# Fitting an antibody to a ThiamineS protein

How does an antibody grip a surface that mixes small greasy side chains, aromatic rings and acids? Nonpolar groups need a close fit, while polar groups need partners to replace the water they lose. That is the problem at this site on the ThiamineS protein of Dethiobacter alkaliphilus.

Target sequence: MKVIRVFLHNFLDTYSGQGPETELEILDGWQVRDVLAAIGIEPEIIGVVLVNKKLADKDTEIKANDRVDLYPLFGGG

Starting antibody Fv: VH: EVQLVESGGGLVQPGGSLRLSCAASGFTISDHKMHWVRQAPGKGLEWVAVIIAKIEYTAYADSVKGRFTISADTSKNTAYLQMNSLRAEDTAVYYCARLTISISSADAYWGQGTLVTVSS VL: DIQMTQSPSSLSASVGDRVTITCRASQDIYIKLAWYQQKPGKAPKLLIYSASSLQSGVPSRFSGSGSGTDFTLTISSLQPEDFATYYCQQHIGNILTFGQGTKVEIK

Here is the predicted structure of the unmutated complex.
């Protein structure tokens, strides 16, 4: 079983119906955009993606035990 | 040009099984969320299940968990609802739908529905 | 699960009336709420998405408002073709929940 941790920042926890941190089972070859689909967030509202605390994008491949941090595009301020 | 056509409805006895099909045209089914929604005669809409075939994601309403299975065959561009252990309360018109809501846009495409009657 | 409660269950109205239908979610759903119209023997038709955005091709007499838990559909001047059943529907994550429906009938 391949699992990742997903951190949903700002309003994303409410927007997705998840808590601010959730675990997600993944399949081989998943990208960040597949993570978004699985938790029900359209990619257009995401502004910053971090994978293992490094800047990434929605096409970045995800591996077991990765940490994914998601920040909304409209979180200005 | 987007079309969804349900088939496979009919009369079945309690405890029986039935498989519904949703043939899609005008788009690739694996690129979208596909839902089944049902409506009992004279009643409201009830969500049944969703599939995101590309990532093998499925989810079900509590009322059908363990009895119904949603699936897709991407080579036939078709989604399915396998219904087992049917009960009288499963009697409904079953719609398949491609439903996507975002902040800036929404797509809503529904089939014509197929009637399932569960009766002795 | 998120529960959606519509009010009223039915109403009678005349052509030209202003009609208001409410929908309450059991938890905060932000603006992830849609309104549908359904006529007998037909599939539902999307009217409003994201609480207040009018779907293309839908007459401007339809409007939606709200965020969080309380939402409203308004028909500013009821027309003969508007006699139908209306449903709200939440879309948090990948699951859906419909309200029980509001039947709008001719007086």

Every structure and outcome here reflects a computer's prediction, not a lab measurement. H: and L: mark the antibody's heavy and light chains, each numbered sequentially; unprefixed residues belong to the target. Each design is compared with the working design, the best so far, beginning with the starting antibody.

## H:I55L, L:Y30R, L:G93E and L:N94R

What does an isoleucine isomer do alongside three new charges?

Result: Predicted affinity falls sharply. H:Ile55 rests against Trp30, Asp34, Ala37 and Ala38, L:Tyr30 meets Tyr15, and L:Asn94 hydrogen-bonds to the backbone of Ala37 and Ala38. The variant cannot be placed reliably, so its contacts are unknown.

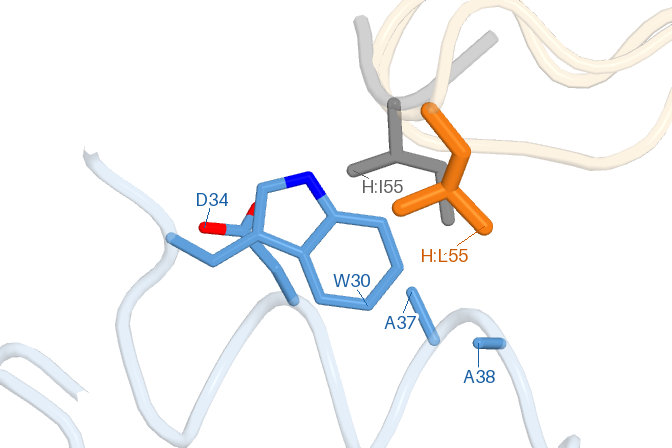
H:I55L near Trp30, Asp34, Ala37 and Ala38, with the old side chain gray, the new one orange and target residues blue. Dashes in these pictures mark polar contacts in a single prediction; the text follows the consensus of the predictions, so the two can differ.

## H:I103H and L:N94T

How do histidine and threonine fare in the third loops?

Result: The design ranks far worse, with no dependable pose. H:Ile103 lies against Ile45 and bonds to Glu42 through backbone. Polar histidine may suit that greasy neighbor poorly, and threonine may not reach asparagine's partners.

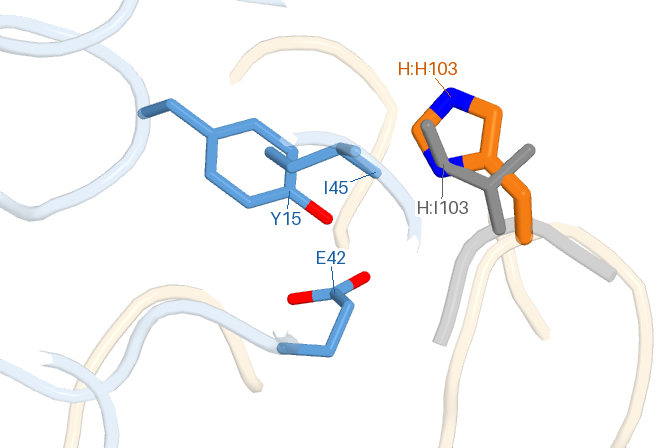
H:I103H overlaid on the earlier pose, near Tyr15, Glu42 and Ile45.

## H:I55V and L:G93A

What happens when one residue loses a carbon and another gains one?

Result: Binding is predicted to weaken, and the pose becomes uncertain. Valine may underfill the patch beside Trp30, or alanine may crowd the spot where L:Gly93 grazes Ser16, Ile39 and Gly40.

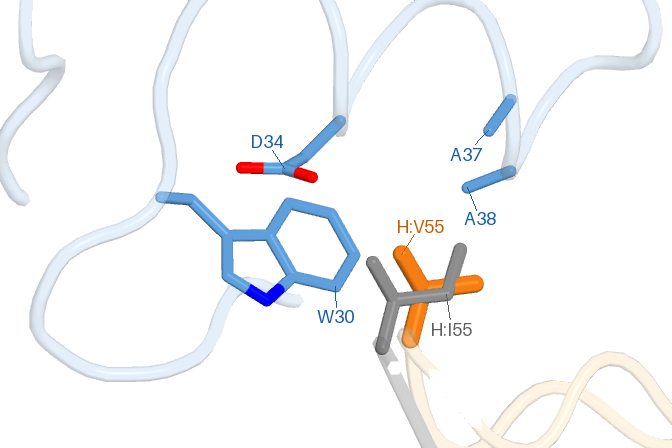
H:I55V near Trp30, Asp34, Ala37 and Ala38.

## H:I52K and L:N94D

What does adding a base and an acid do?

Result: This pair is far inferior by the score and has no clear placement. H:Ile52 only brushes Ala37. Aspartate lacks asparagine's amide hydrogens, so it could not donate bonds to the target's backbone carbonyls.

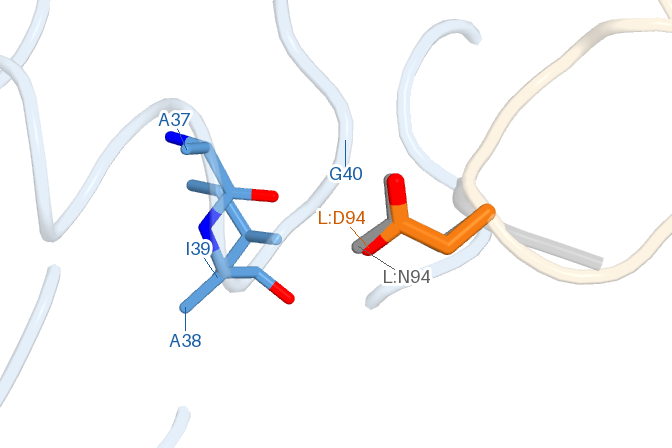
L:N94D overlaid on the earlier pose, near Ala37, Ala38, Ile39 and Gly40.

## H:K33Y, H:I55V, H:S102T and L:Y30H

How does a design with changes in four loops compare?

Result: It ranks much worse. H:Lys33 has no steady contact to lose, but the other mutations alter residues touching Trp30, Glu42 and Tyr15. Without a trustworthy pose, the cause stays open.

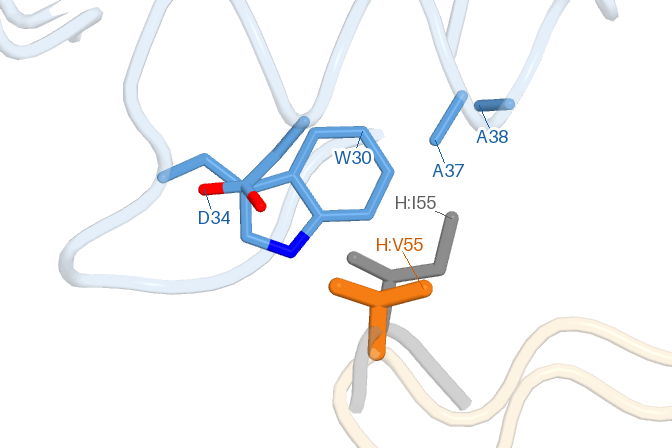
H:I55V overlaid on the earlier pose, near Trp30, Asp34, Ala37 and Ala38.

## H:I55W, H:E56I, L:I92L and L:N94Y

What comes of a larger, greasier binding surface?

Result: The mutations are predicted to impair binding severely, leaving the pose unresolved. Isoleucine looks a natural partner for Leu27, which H:Glu56 touches, but the new rings may be too bulky beside Ala37 and Ala38.

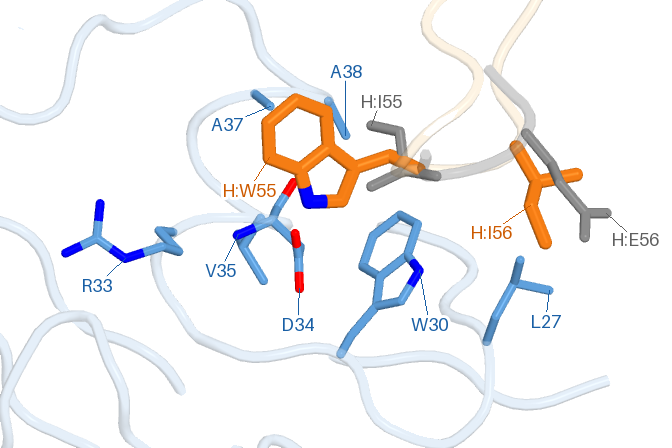
H:I55W and H:E56I overlaid on the earlier pose, near Leu27, Trp30, Ala37 and Ala38.

## H:I52V, H:I101V, L:D28S and L:K32Y

What if two isoleucines shrink and two charges go?

Result: Predicted affinity falls steeply, and no convincing pose emerges. The isoleucines contribute little direct contact. L:Asp28 touches Thr14, while L:Lys32 lies against Tyr15 and bonds to the Gly40 backbone, a reach that rigid tyrosine may not reproduce.

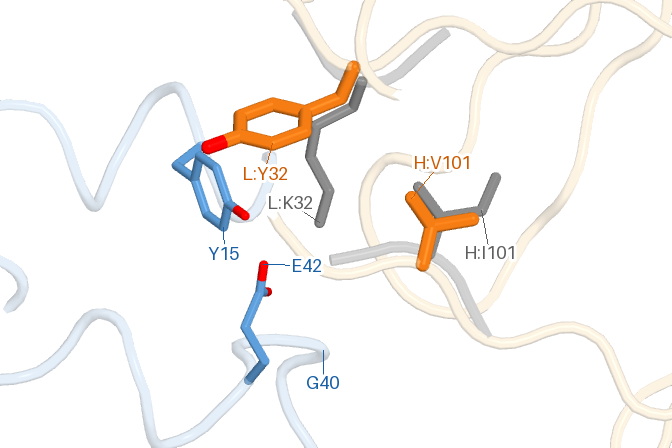
L:K32Y and H:I101V overlaid on the earlier pose, near Tyr15, Gly40 and Glu42.

## H:I52N, H:S102D, H:I103Q and L:N94P

How do three polar residues and a proline fare?

Result: The design ranks worse and its placement is doubtful. Aspartate may repel Glu42, glutamine offers Ile45 a less greasy partner, and proline cannot donate hydrogen bonds.

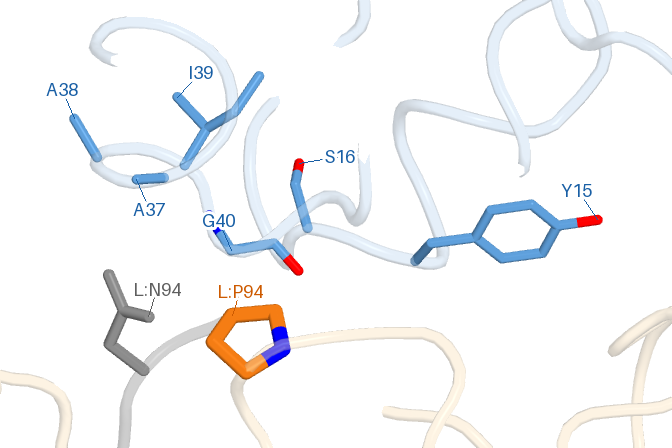
L:N94P near Ala37, Ala38, Ile39 and Gly40.

## H:K54R, H:T100D, L:Y30N and L:K32Q

What do arginine, aspartate and two amides do together?

Result: They are predicted to strengthen binding, and this becomes the working design. H:Arg54 preserves the salt bridge to Asp34, and both amides keep contact with Tyr15. L:Gln32 bonds to the backbone of Tyr15, whereas lysine bonded to that of Gly40, and L:Ile92 now settles against Gly17. H:Asp100 makes no steady contact. A closer fit around Tyr15 is plausible, though no mutation is tested alone.

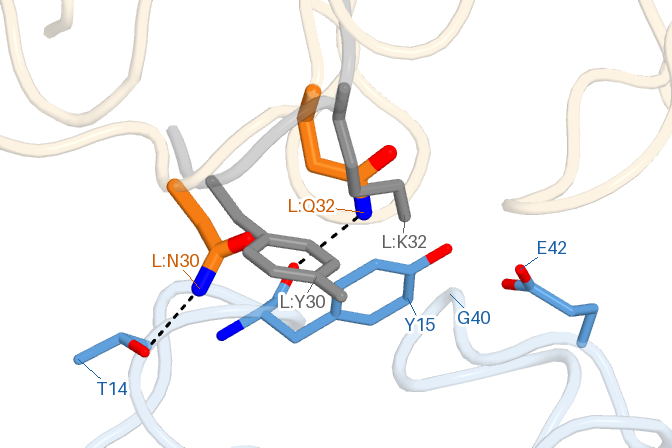
L:K32Q and L:Y30N near Thr14, Tyr15, Gly40 and Glu42.

## H:R54L, L:N30Y, L:I92Y and L:G93D

What follows from adding leucine, two tyrosines and an acid?

Result: Predicted affinity falls a long way, with no reliable pose. Leucine cannot form the Asp34 salt bridge, and the larger light-chain residues may crowd Tyr15 and Ser16.

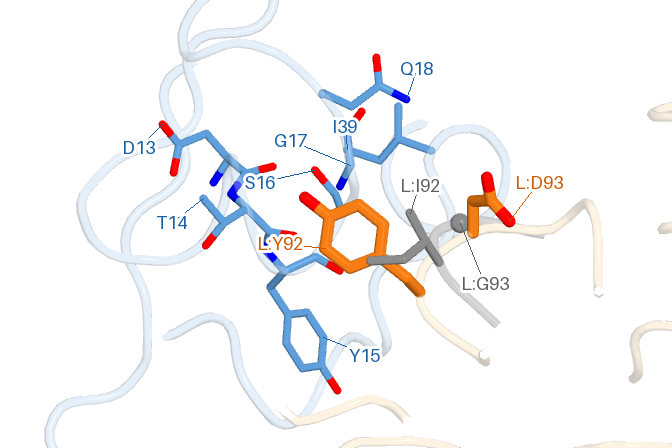
L:I92Y and L:G93D overlaid on the earlier pose, near Tyr15, Ser16, Gly17 and Ile39.

## H:I52V, H:R54Q, L:N30D and L:N94L

How does a more negative antibody compare?

Result: It is much inferior by the score and cannot be placed with confidence. Glutamine lacks the charge that pairs with Asp34, and leucine has no amide for the Ala37 and Ala38 backbone. Either loss could matter.

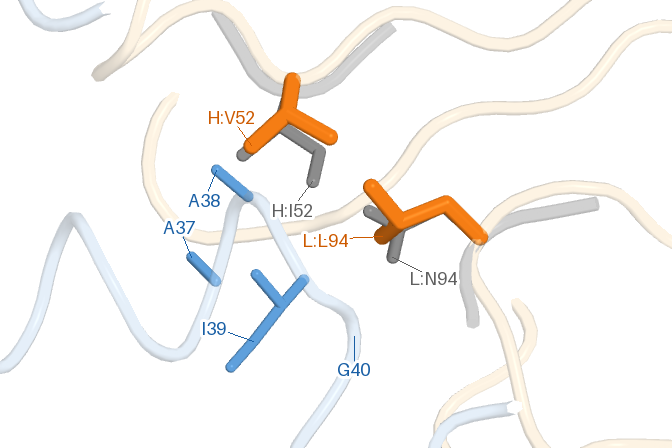
L:N94L and H:I52V overlaid on the earlier pose, near Ala37, Ala38, Ile39 and Gly40.

## L:Q32S and L:I92L

What do a shorter polar residue and a shifted branch do?

Result: Binding is predicted to weaken. L:Ser32 only skims Tyr15 and loses glutamine's hydrogen bond. L:Leu92 keeps Tyr15 but lets go of Ser16 and Gly17. Length and branching may both matter here.

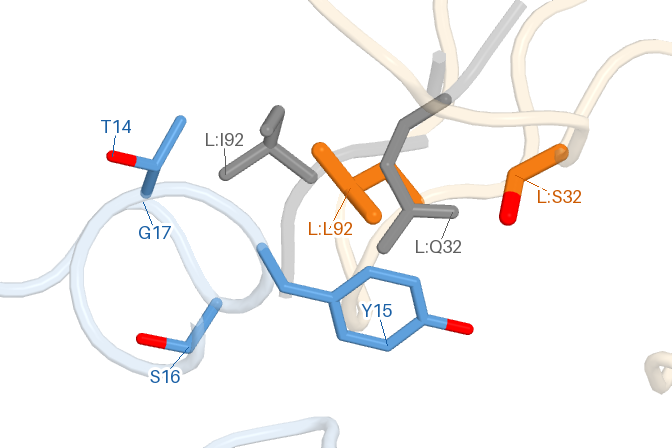
L:I92L and L:Q32S near Thr14, Tyr15, Ser16 and Gly17.

## H:Y57R, H:S102I, L:I92F and L:N94Y

How do four bulky replacements fare?

Result: The design ranks far worse, without a settled pose. Arginine replaces the ring resting on Ala38, isoleucine puts grease by Glu42, and the light-chain rings may not fit where L:Ile92 and L:Asn94 sit.

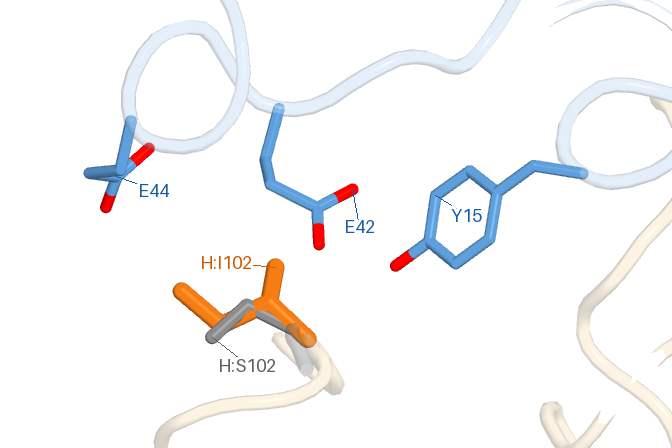
H:S102I overlaid on the earlier pose, near Tyr15, Glu42 and Glu44.

## H:I55Y and L:G93S

What happens with two new hydroxyl-bearing side chains?

Result: The pair is predicted to impair binding greatly, and the pose is uncertain. Tyrosine may not match isoleucine's fit beside Trp30, or L:Gly93 may leave no room for a side chain.

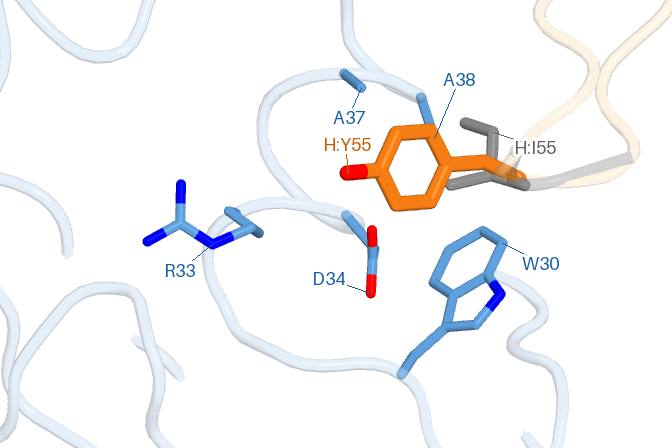
H:I55Y overlaid on the earlier pose, near Trp30, Asp34, Ala37 and Ala38.

## H:I101L and H:A108D

What do two changes confined to the third heavy-chain loop do?

Result: Predicted affinity rises, and both mutations join the working design. Neither position touches the target steadily before or after, and L:Ile92 actually loses Gly17. The contacts do not explain the gain; an effect on loop shape is one possibility.

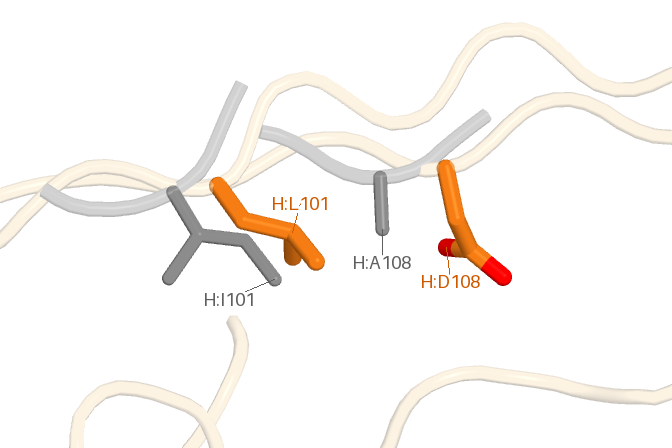
H:I101L and H:A108D, with no target residue close enough to draw.

## H:Y57A and L:N30Y

What if one chain gives up a tyrosine and the other regains one?

Result: This design ranks far worse. H:Ala57 loses the contact with Ala38. L:Tyr30 touches Phe11 as well as Tyr15, and H:Ser102 gains a hydrogen bond to Glu42, so extra contacts do not guarantee a better prediction. Either mutation could be responsible.

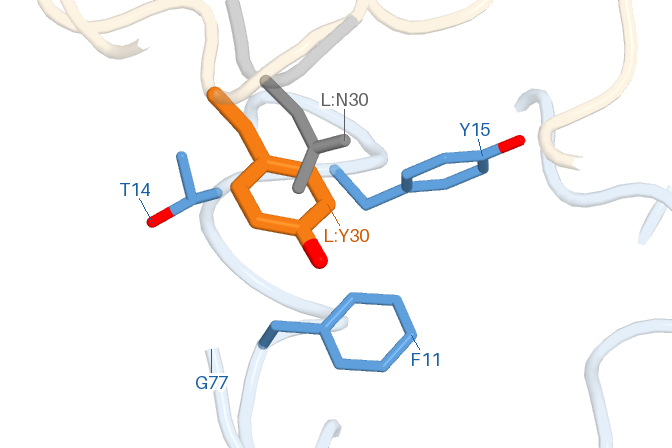
L:N30Y near Phe11, Thr14, Tyr15 and Gly77.

## The final design

The best design carries H:K54R, H:T100D, H:I101L, H:A108D, L:Y30N and L:K32Q. It ranks far better than the start, and its predicted interface is moderately confident.

Final sequence: VH: EVQLVESGGGLVQPGGSLRLSCAASGFTISDHKMHWVRQAPGKGLEWVAVIIARIEYTAYADSVKGRFTISADTSKNTAYLQMNSLRAEDTAVYYCARLDLSISSADDYWGQGTLVTVSS VL: DIQMTQSPSSLSASVGDRVTITCRASQDINIQLAWYQQKPGKAPKLLIYSASSLQSGVPSRFSGSGSGTDFTLTISSLQPEDFATYYCQQHIGNILTFGQGTKVEIK

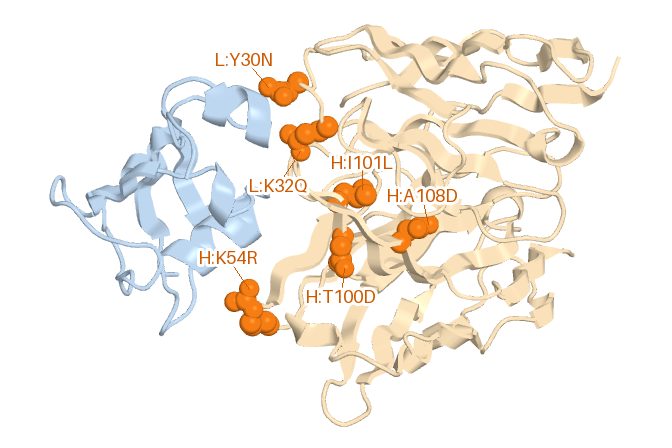
The final complex, with the target pale blue, the binder pale orange and the changed side chains as orange spheres.

## What this target wants

Because mutations always come in groups, these preferences are inferences. On the heavy chain, the predictions favor a positive charge at H:54 for Asp34, isoleucine at H:55 against Trp30 and the nearby alanines, tyrosine at H:57 over Ala38, and isoleucine at H:103 beside Ile45. H:Glu56 adds contact with Leu27.

On the light chain, they favor amides at L:30 and L:32 around Tyr15, isoleucine at L:92 against Tyr15 and Ser16, glycine at L:93, and asparagine at L:94 to bond with the Ala37 and Ala38 backbone.

They disfavor designs that remove the H:54 charge, shorten L:Gln32 or add rings at H:55, L:92 or L:94. Every design that replaces H:Ile55, L:Gly93 or L:Asn94 ranks worse, even when the swap looks conservative.